# Side-chain changes in a minibinder against a DNA polymerase V subunit

The target was the autoproteolytic subunit of bacterial translesion error-prone DNA polymerase V.

Target sequence: MHQVVNKNFQWIHPSICAGTGFPSPADDYMDHPLDWNEFLIKHPAASFTVRVMGDSMSPLIPDGALVIVDKSLTPKNGDVVVAVYNGEFTLKQYAHNRQVNYLIPYNSKFPTITVKQGDEFQIWGVVTFSVQPHR

Starting binder sequence: MSKEYSAIKFPTKDGDILEFDLSFMSDEETEEQLKELAKYHKAGREGYEKALELIKEARKKGLGIEIEIDPDDFSIKYKLKQ

The two are predicted to dock like this:
Amino acid sequence: MHQVVNKNFQWIHPSICAGTGFPSPADDYMDHPLDWNEFLIKHPAASFTVRVMGDSMSPLIPDGALVIVDKSLTPKNGDVVVAVYNGEFTLKQYAHNRQVNYLIPYNSKFPTITVKQGDEFQIWGVVTFSVQPHR
Amino acid sequence: MSKEYSAIKFPTKDGDILEFDLSFMSDEETEEQLKELAKYHKAGREGYEKALELIKEARKKGLGIEIEIDPDDFSIKYKLKQ
């Protein structure tokens, strides 16, 4: 019944240890079912759901996926972000060096944005999870 | 508590659509977030004020709503949901 939905989170619900038959530290994990709200949404007041339609982040974030966006996080190199660039929202991987910010589509068929002096640029929030519905 | 779906869709230059879910926000929180979005999005304040009005009206009627702002002329299309 308790199923690991995303391989990145296999460590979070130790239900796969449930078949030992011996009392052990692992027994504590059998009494703690996965709470998806707690797992996915660390900062509820700052977290938002965004549905993505399109291919610029495929296959990392495919068409129709849901992303959880946390506005309270400080973005780091390599994060996927929702950003505002010259008055428009975009979903991209964020990269920076000391002087230049880049917004990089995971799908190489789409262009990388190099943020130039004078551009309006702000990271609105950091994507913490993506969830792909299959039905 | 059952919540009617409230969302606003923004197209991107890459042809994606980003649909922001506003369903779990109060009217006051929705206004605050739409004002923040209006600071940075080229649609301007009037587009977001109309979106807020439509969301509040749909909520009064117990209806869901999806709002889309046209990227070129900032006109609003919407679809009520039951």

Nothing was measured in the laboratory: every structure and every outcome below was a computed prediction.

## The pairing strand and its neighbours

Relative to the starting design, D16N with Y40L weakened the predicted association with the target. On binder strand 2, D16 had hydrogen-bonded to target S56 and to the backbone of both D55 and S56. N16 lost the bond to the S56 backbone, perhaps because an amide has fewer accepting oxygens than a carboxylate. On binder helix 1, L40 still touched target V84 and reached W124, but gave up the tyrosine's hydrogen bond to Q122. The cost could not be assigned to either change, and the starting design remained the incumbent.

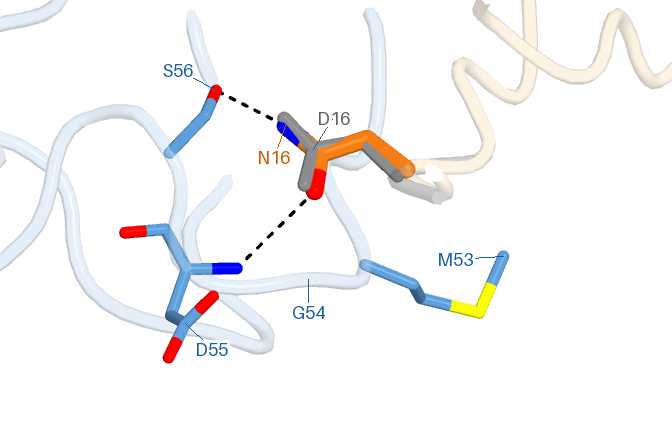
D16N beside target M53, G54, D55 and S56, with the old side chain in gray, the new one in orange and target residues in blue. Here and below, any dashes link polar atoms that lie close in one sampled model; the text counts only contacts that most of the models share.

The next variant carried D21I alone, and predicted affinity improved. Both residues at this strand 2 position paired backbone to backbone with target T49 and lay against it. The new contacts arose elsewhere: binder E19 formed a salt bridge with target R51, and binder F20 and L37 both reached target F48. Isoleucine favors a β conformation more than aspartate does, so it may have steadied the paired strand. This variant became the incumbent.

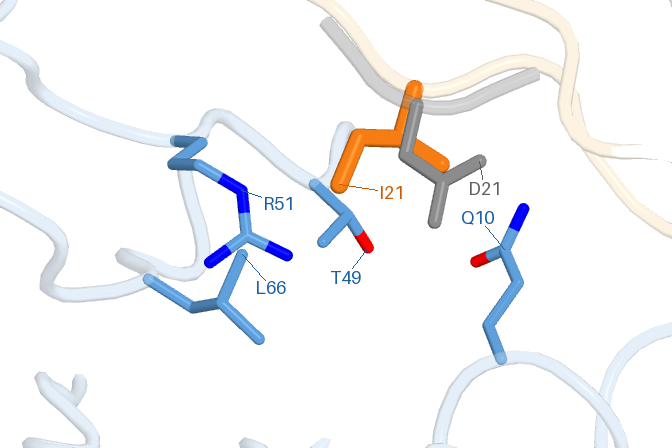
D21I near target Q10, T49, R51 and L66, with the old binder laid onto the new pose.

The verdict on F10E, K13M and F20L together was greatly reduced predicted binding. In the incumbent, F10 on strand 1 had touched target F89, the loop residue K13 had rested on target E88, and F20 on strand 2 had sat among target F48, V50, F89 and W124. The variant could not be placed reliably on the target, so its contacts were unknown. Adding a charge and shrinking a side chain beside the same hydrophobic patch was a plausible cause. None of these changes was kept.

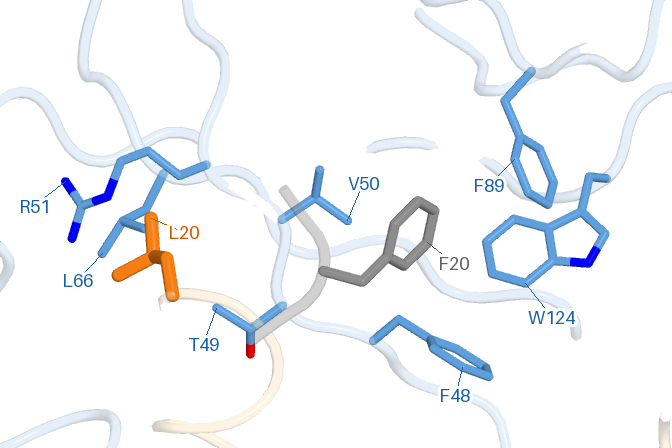
F20L near target F48, V50, F89 and W124, with the variant laid onto the earlier design's pose.

## Helix 1 and the adjoining loops

The combination of Q33F and Y40L was a winner for predicted binding. On binder helix 1, Q33 had touched only target F48, whereas F33 spanned F48 and W124. L40 retained the contacts with target Q122 and W124 that Y40 had made in the incumbent. A phenyl ring would be expected to suit two aromatic neighbours better than a polar amide, although Q33F was not tested alone. Y40L had now appeared in both a loss and a gain, leaving its own effect unclear. Both changes were carried forward.

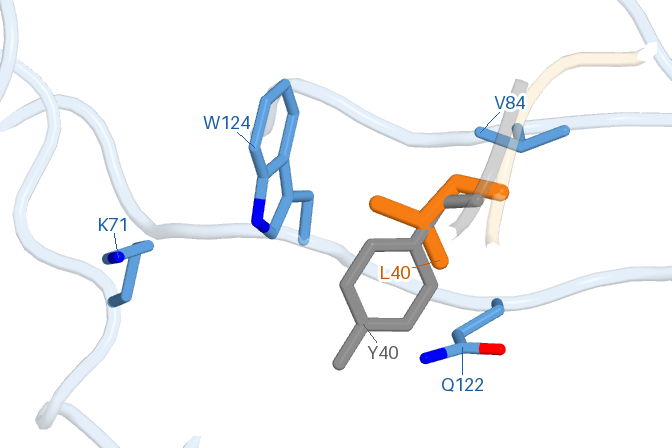
Y40L beside target K71, V84, Q122 and W124.

Against this incumbent, the variant with K13P, L37M and H41S was predicted to bind more tightly. The partners changed little: binder P13 still lay against target E88, M37 on helix 1 still met target F89 and W124, and the loop residue S41 kept target F89 while losing E88. Elsewhere, binder F20 gained target V82 and binder L40 gained target F89, although binder D72 came close to the like-charged target E88. Proline may have stiffened its loop, and the flexible methionine and small serine may have let the helix settle. All three changes entered the incumbent.

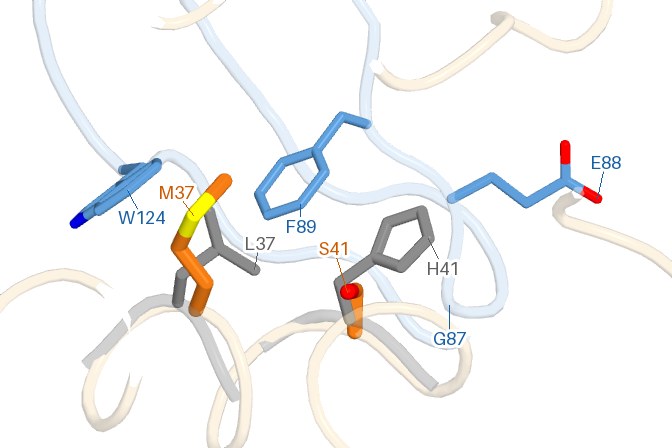
H41S and L37M beside target G87, E88, F89 and W124.

## Strand 1 and the periphery

Predicted affinity after S6T, F10L and G47A was essentially unchanged. Binder positions 6, on strand 1, and 47, on helix 2, made no lasting contact with the target before or after. L10 touched target F89 as the phenylalanine had, suggesting that a smaller hydrophobic residue could serve in this setting. A few other contacts shifted, including the loss of that between binder F20 and target V82, with no evident net cost. The incumbent was retained.

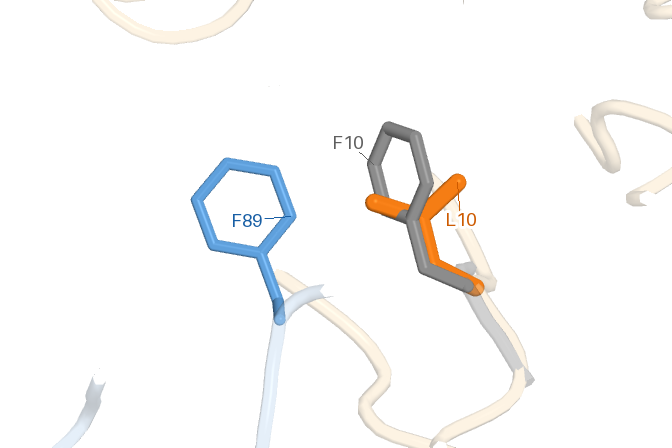
F10L beside target F89.

Relative to the incumbent, Y48H did not appreciably alter the predicted association. Neither ring at this position on binder helix 2 engaged the target steadily, which was consistent with the outcome. The change was not adopted.

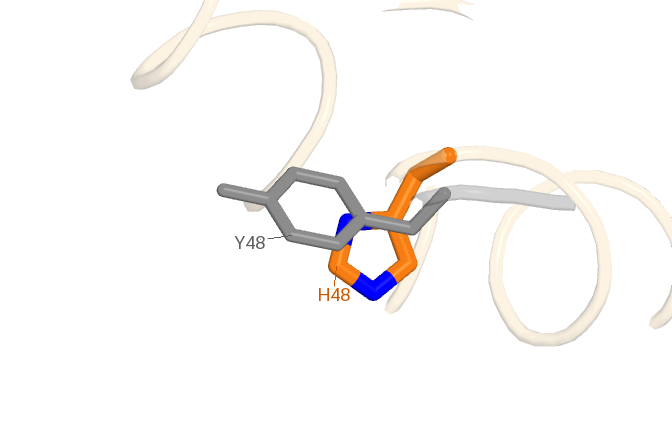
Y48H on the binder, with no target residue close enough to be drawn.

With M1S, E4P and K39R, predicted affinity was maintained. Binder positions 1 and 4 lay in the N-terminal loop and had no stable target partner in either form. On helix 1, R39 grazed target Q122, where K39 had made no lasting contact. Binder D72 no longer sat close to target E88, but binder E36 stopped packing against target K71. The incumbent stayed in place.

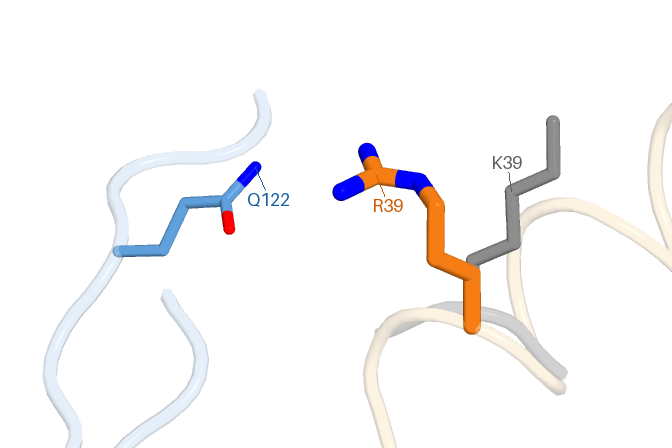
K39R near target Q122.

## The hydrophobic patch

For F20L with L40T, the verdict was a large reduction in predicted binding. Binder F20 had contacted target F48, V50, V82, F89 and W124, and L20 kept only F48. Binder L40 had covered target V84, F89, Q122 and W124, whereas T40 only brushed V84, E120, Q122 and W124. The hydrogen bond from binder E36 to target W124 also disappeared.

Both replacements were smaller, and threonine was more polar, so the pair probably left the hydrophobic patch poorly filled. New contacts from binder F33 to target F89 and from binder M37 to target V84 evidently did not compensate. The variant was discarded, with the share of each change unresolved.

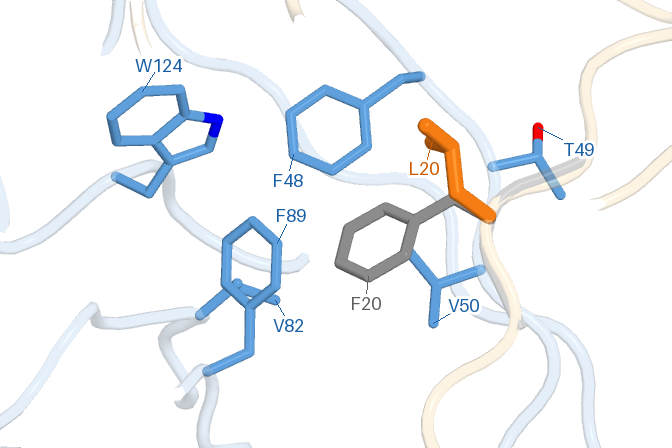
F20L among target F48, T49, V50, V82, F89 and W124.

## Positions outside the contact surface

F24R with E31R was neutral for predicted binding. Binder position 24, in a loop, and position 31, on helix 1, lacked steady target contacts with either the old or the new residues. The added positive charge apparently found no partner, and neither change was kept.

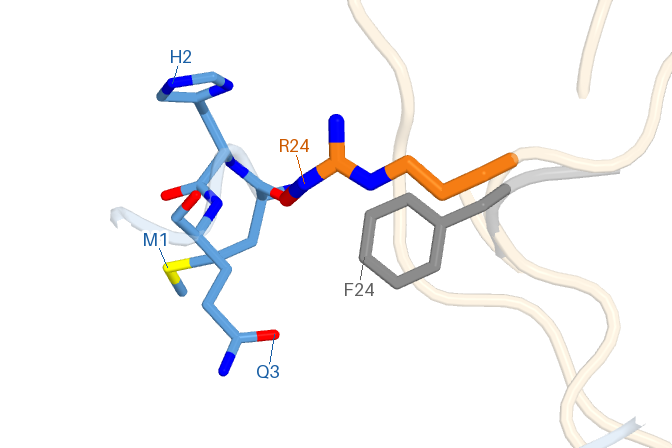
F24R with target M1, H2 and Q3.

The variant carrying I67V and Q82N was predicted to bind about as well as the incumbent. Each change removed one carbon, on binder strand 3 and at the C-terminus respectively, and neither site held a contact with the target before or after. The incumbent stood.

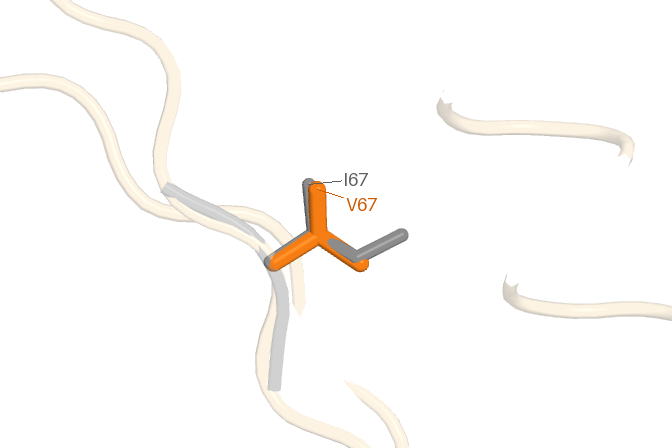
I67V on the binder, with no target residue near enough to be shown.

Computed affinity after K77R was also about the same. This change on binder strand 4 preserved a positive charge at a site with no persistent target contact. It was not carried forward.

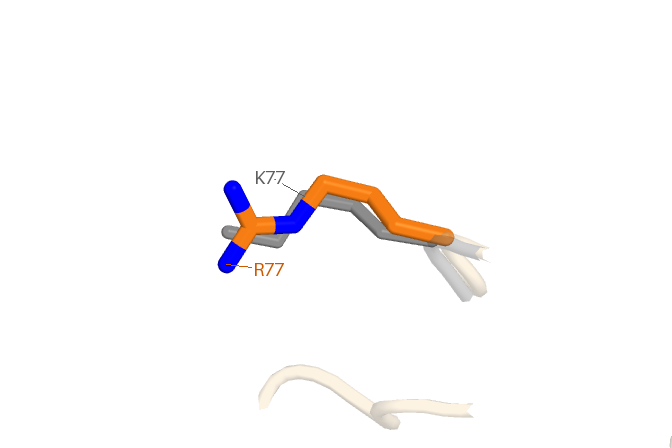
K77R on the binder, with no target residue within drawing range.

## The helix face and the strand edge

Relative to the incumbent, E36V, L40S and D72N greatly weakened the predicted association. On binder helix 1, E36 had formed a salt bridge with target K71 and a hydrogen bond with target W124. V36 could make neither and instead lay against target V84, F89 and W124, much of the surface formerly covered by binder L40. S40 touched only target G87, suggesting that the helix had shifted. N72 removed the like-charge approach to target E88, but any benefit was outweighed. The variant was rejected.

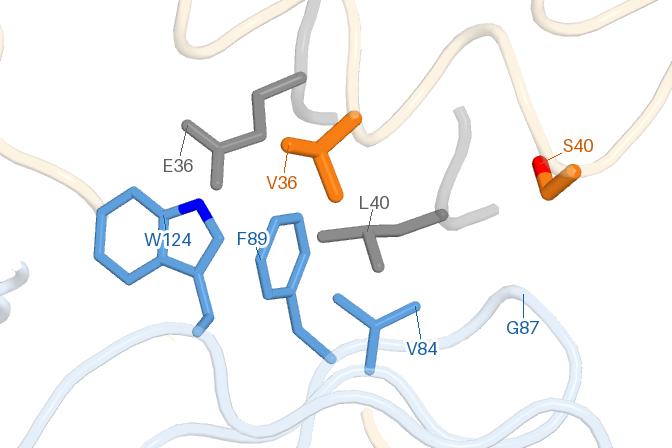
L40S and E36V near target V84, G87, F89 and W124, with the old binder laid onto the new pose.

D16S and F33E came next, and predicted affinity worsened sharply. Binder S16 only skimmed target M53, G54 and S56, without the aspartate's hydrogen bonds to that loop. Binder E33 kept target F48 and gained a salt bridge with target K71, but lost W124. Binder F20 also lost target F48 and V82. The new ion pair apparently could not offset weaker loop anchoring and thinner aromatic packing, although the two changes were not separated. The incumbent was kept.

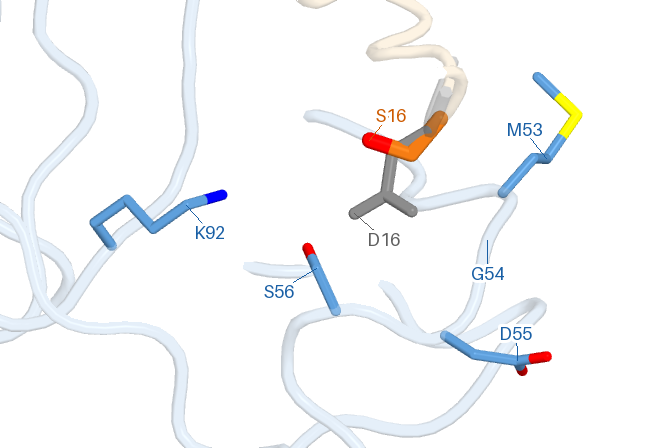
D16S beside target M53, G54, D55, S56 and K92.

The verdict on M1S, F10L and E31R was much weaker predicted binding. Binder positions 1 and 31 still had no steady target partner, and L10 on strand 1 preserved the contact with target F89. Binder L18 lost target L91, and binder F20 lost target F48 and V82, while a few contacts formed elsewhere. Each change had already appeared in a neutral variant, and contacts at the changed sites did not explain so large a loss. The combination was dropped.

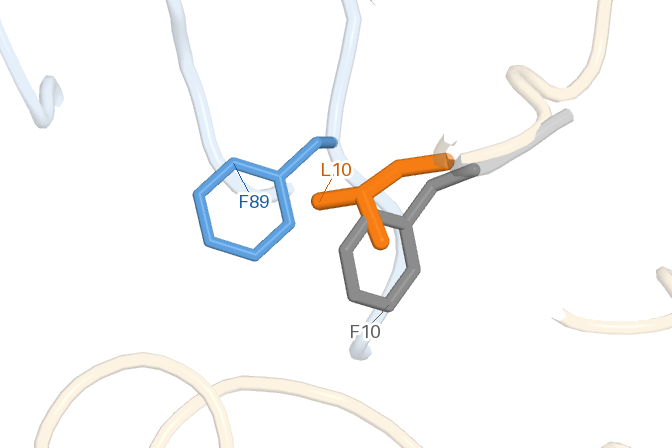
F10L next to target F89.

D16V, I17R and L18I, all on binder strand 2, together lost heavily in predicted binding. V16 touched target S56 but had no polar side chain to replace the aspartate's hydrogen bonds. R17 preserved both the backbone pairing and the packing with target M53. I18 kept target V50, F89, T90 and L91 but lost V52. Loss of the polar anchor was a likely contributor, in line with the other variants at position 16, although altered branching at position 18 or the new charge at position 17 could also have mattered. The incumbent was unchanged.

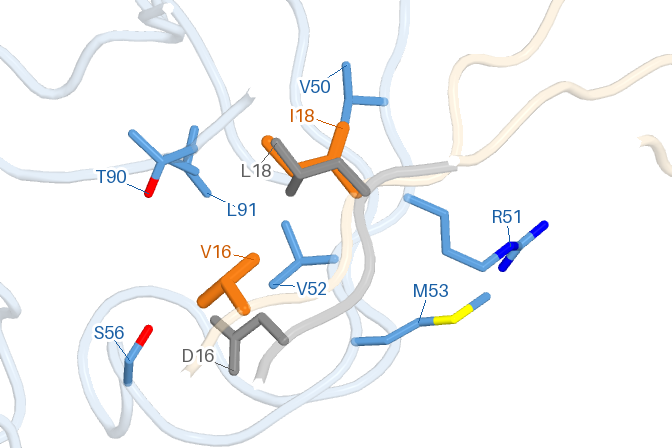
L18I and D16V near target V50, V52, M53, S56, T90 and L91.

## The interface as a whole

The best design carried K13P, D21I, Q33F, L37M, Y40L and H41S. It was predicted to bind far better than the starting design, and its interface was modelled with confidence.

Best binder sequence: MSKEYSAIKFPTPDGDILEFILSFMSDEETEEFLKEMAKLSKAGREGYEKALELIKEARKKGLGIEIEIDPDDFSIKYKLKQ

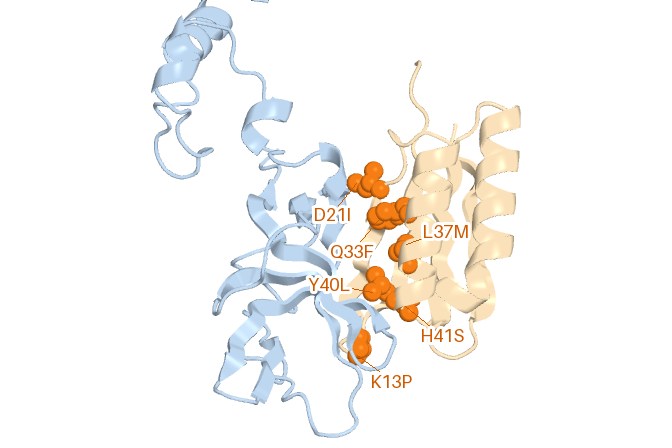
The whole final complex, with the target in pale blue, the binder in pale orange and the side chains that differ from the start as orange spheres.

The predictions favored a binder strand paired with the target's own, through backbone hydrogen bonds from binder I17, E19 and I21 to target M53, R51 and T49. Strand-forming isoleucine at position 21 gave the only gain traced to a single change. At the other end of that strand, they favored aspartate at binder position 16, bonded to the target loop at D55 and S56. Every variant with asparagine, serine or valine there fared worse, though always alongside other changes. Salt bridges from binder D14, E19 and E36 to target K92, R51 and K71 completed the main polar contacts.

The predictions also favored full hydrophobic coverage of target F48, V50, V82, V84, F89 and W124. The best design supplied it with phenylalanine at binder positions 20 and 33, leucine at 18 and 40, and methionine at 37, accompanied by proline at 13 and serine at 41 in the loops. Changes confined to sites outside the interface brought no predicted gain, and changes tolerated in separate variants could fail when combined, which made phenylalanine the safer choice at position 10. On the evidence of variants with several changes each, the predictions favored avoiding a smaller residue at binder position 20, a small polar residue at 40, an acidic residue at 10 or 33, and removal of the carboxylates at 16 and 36.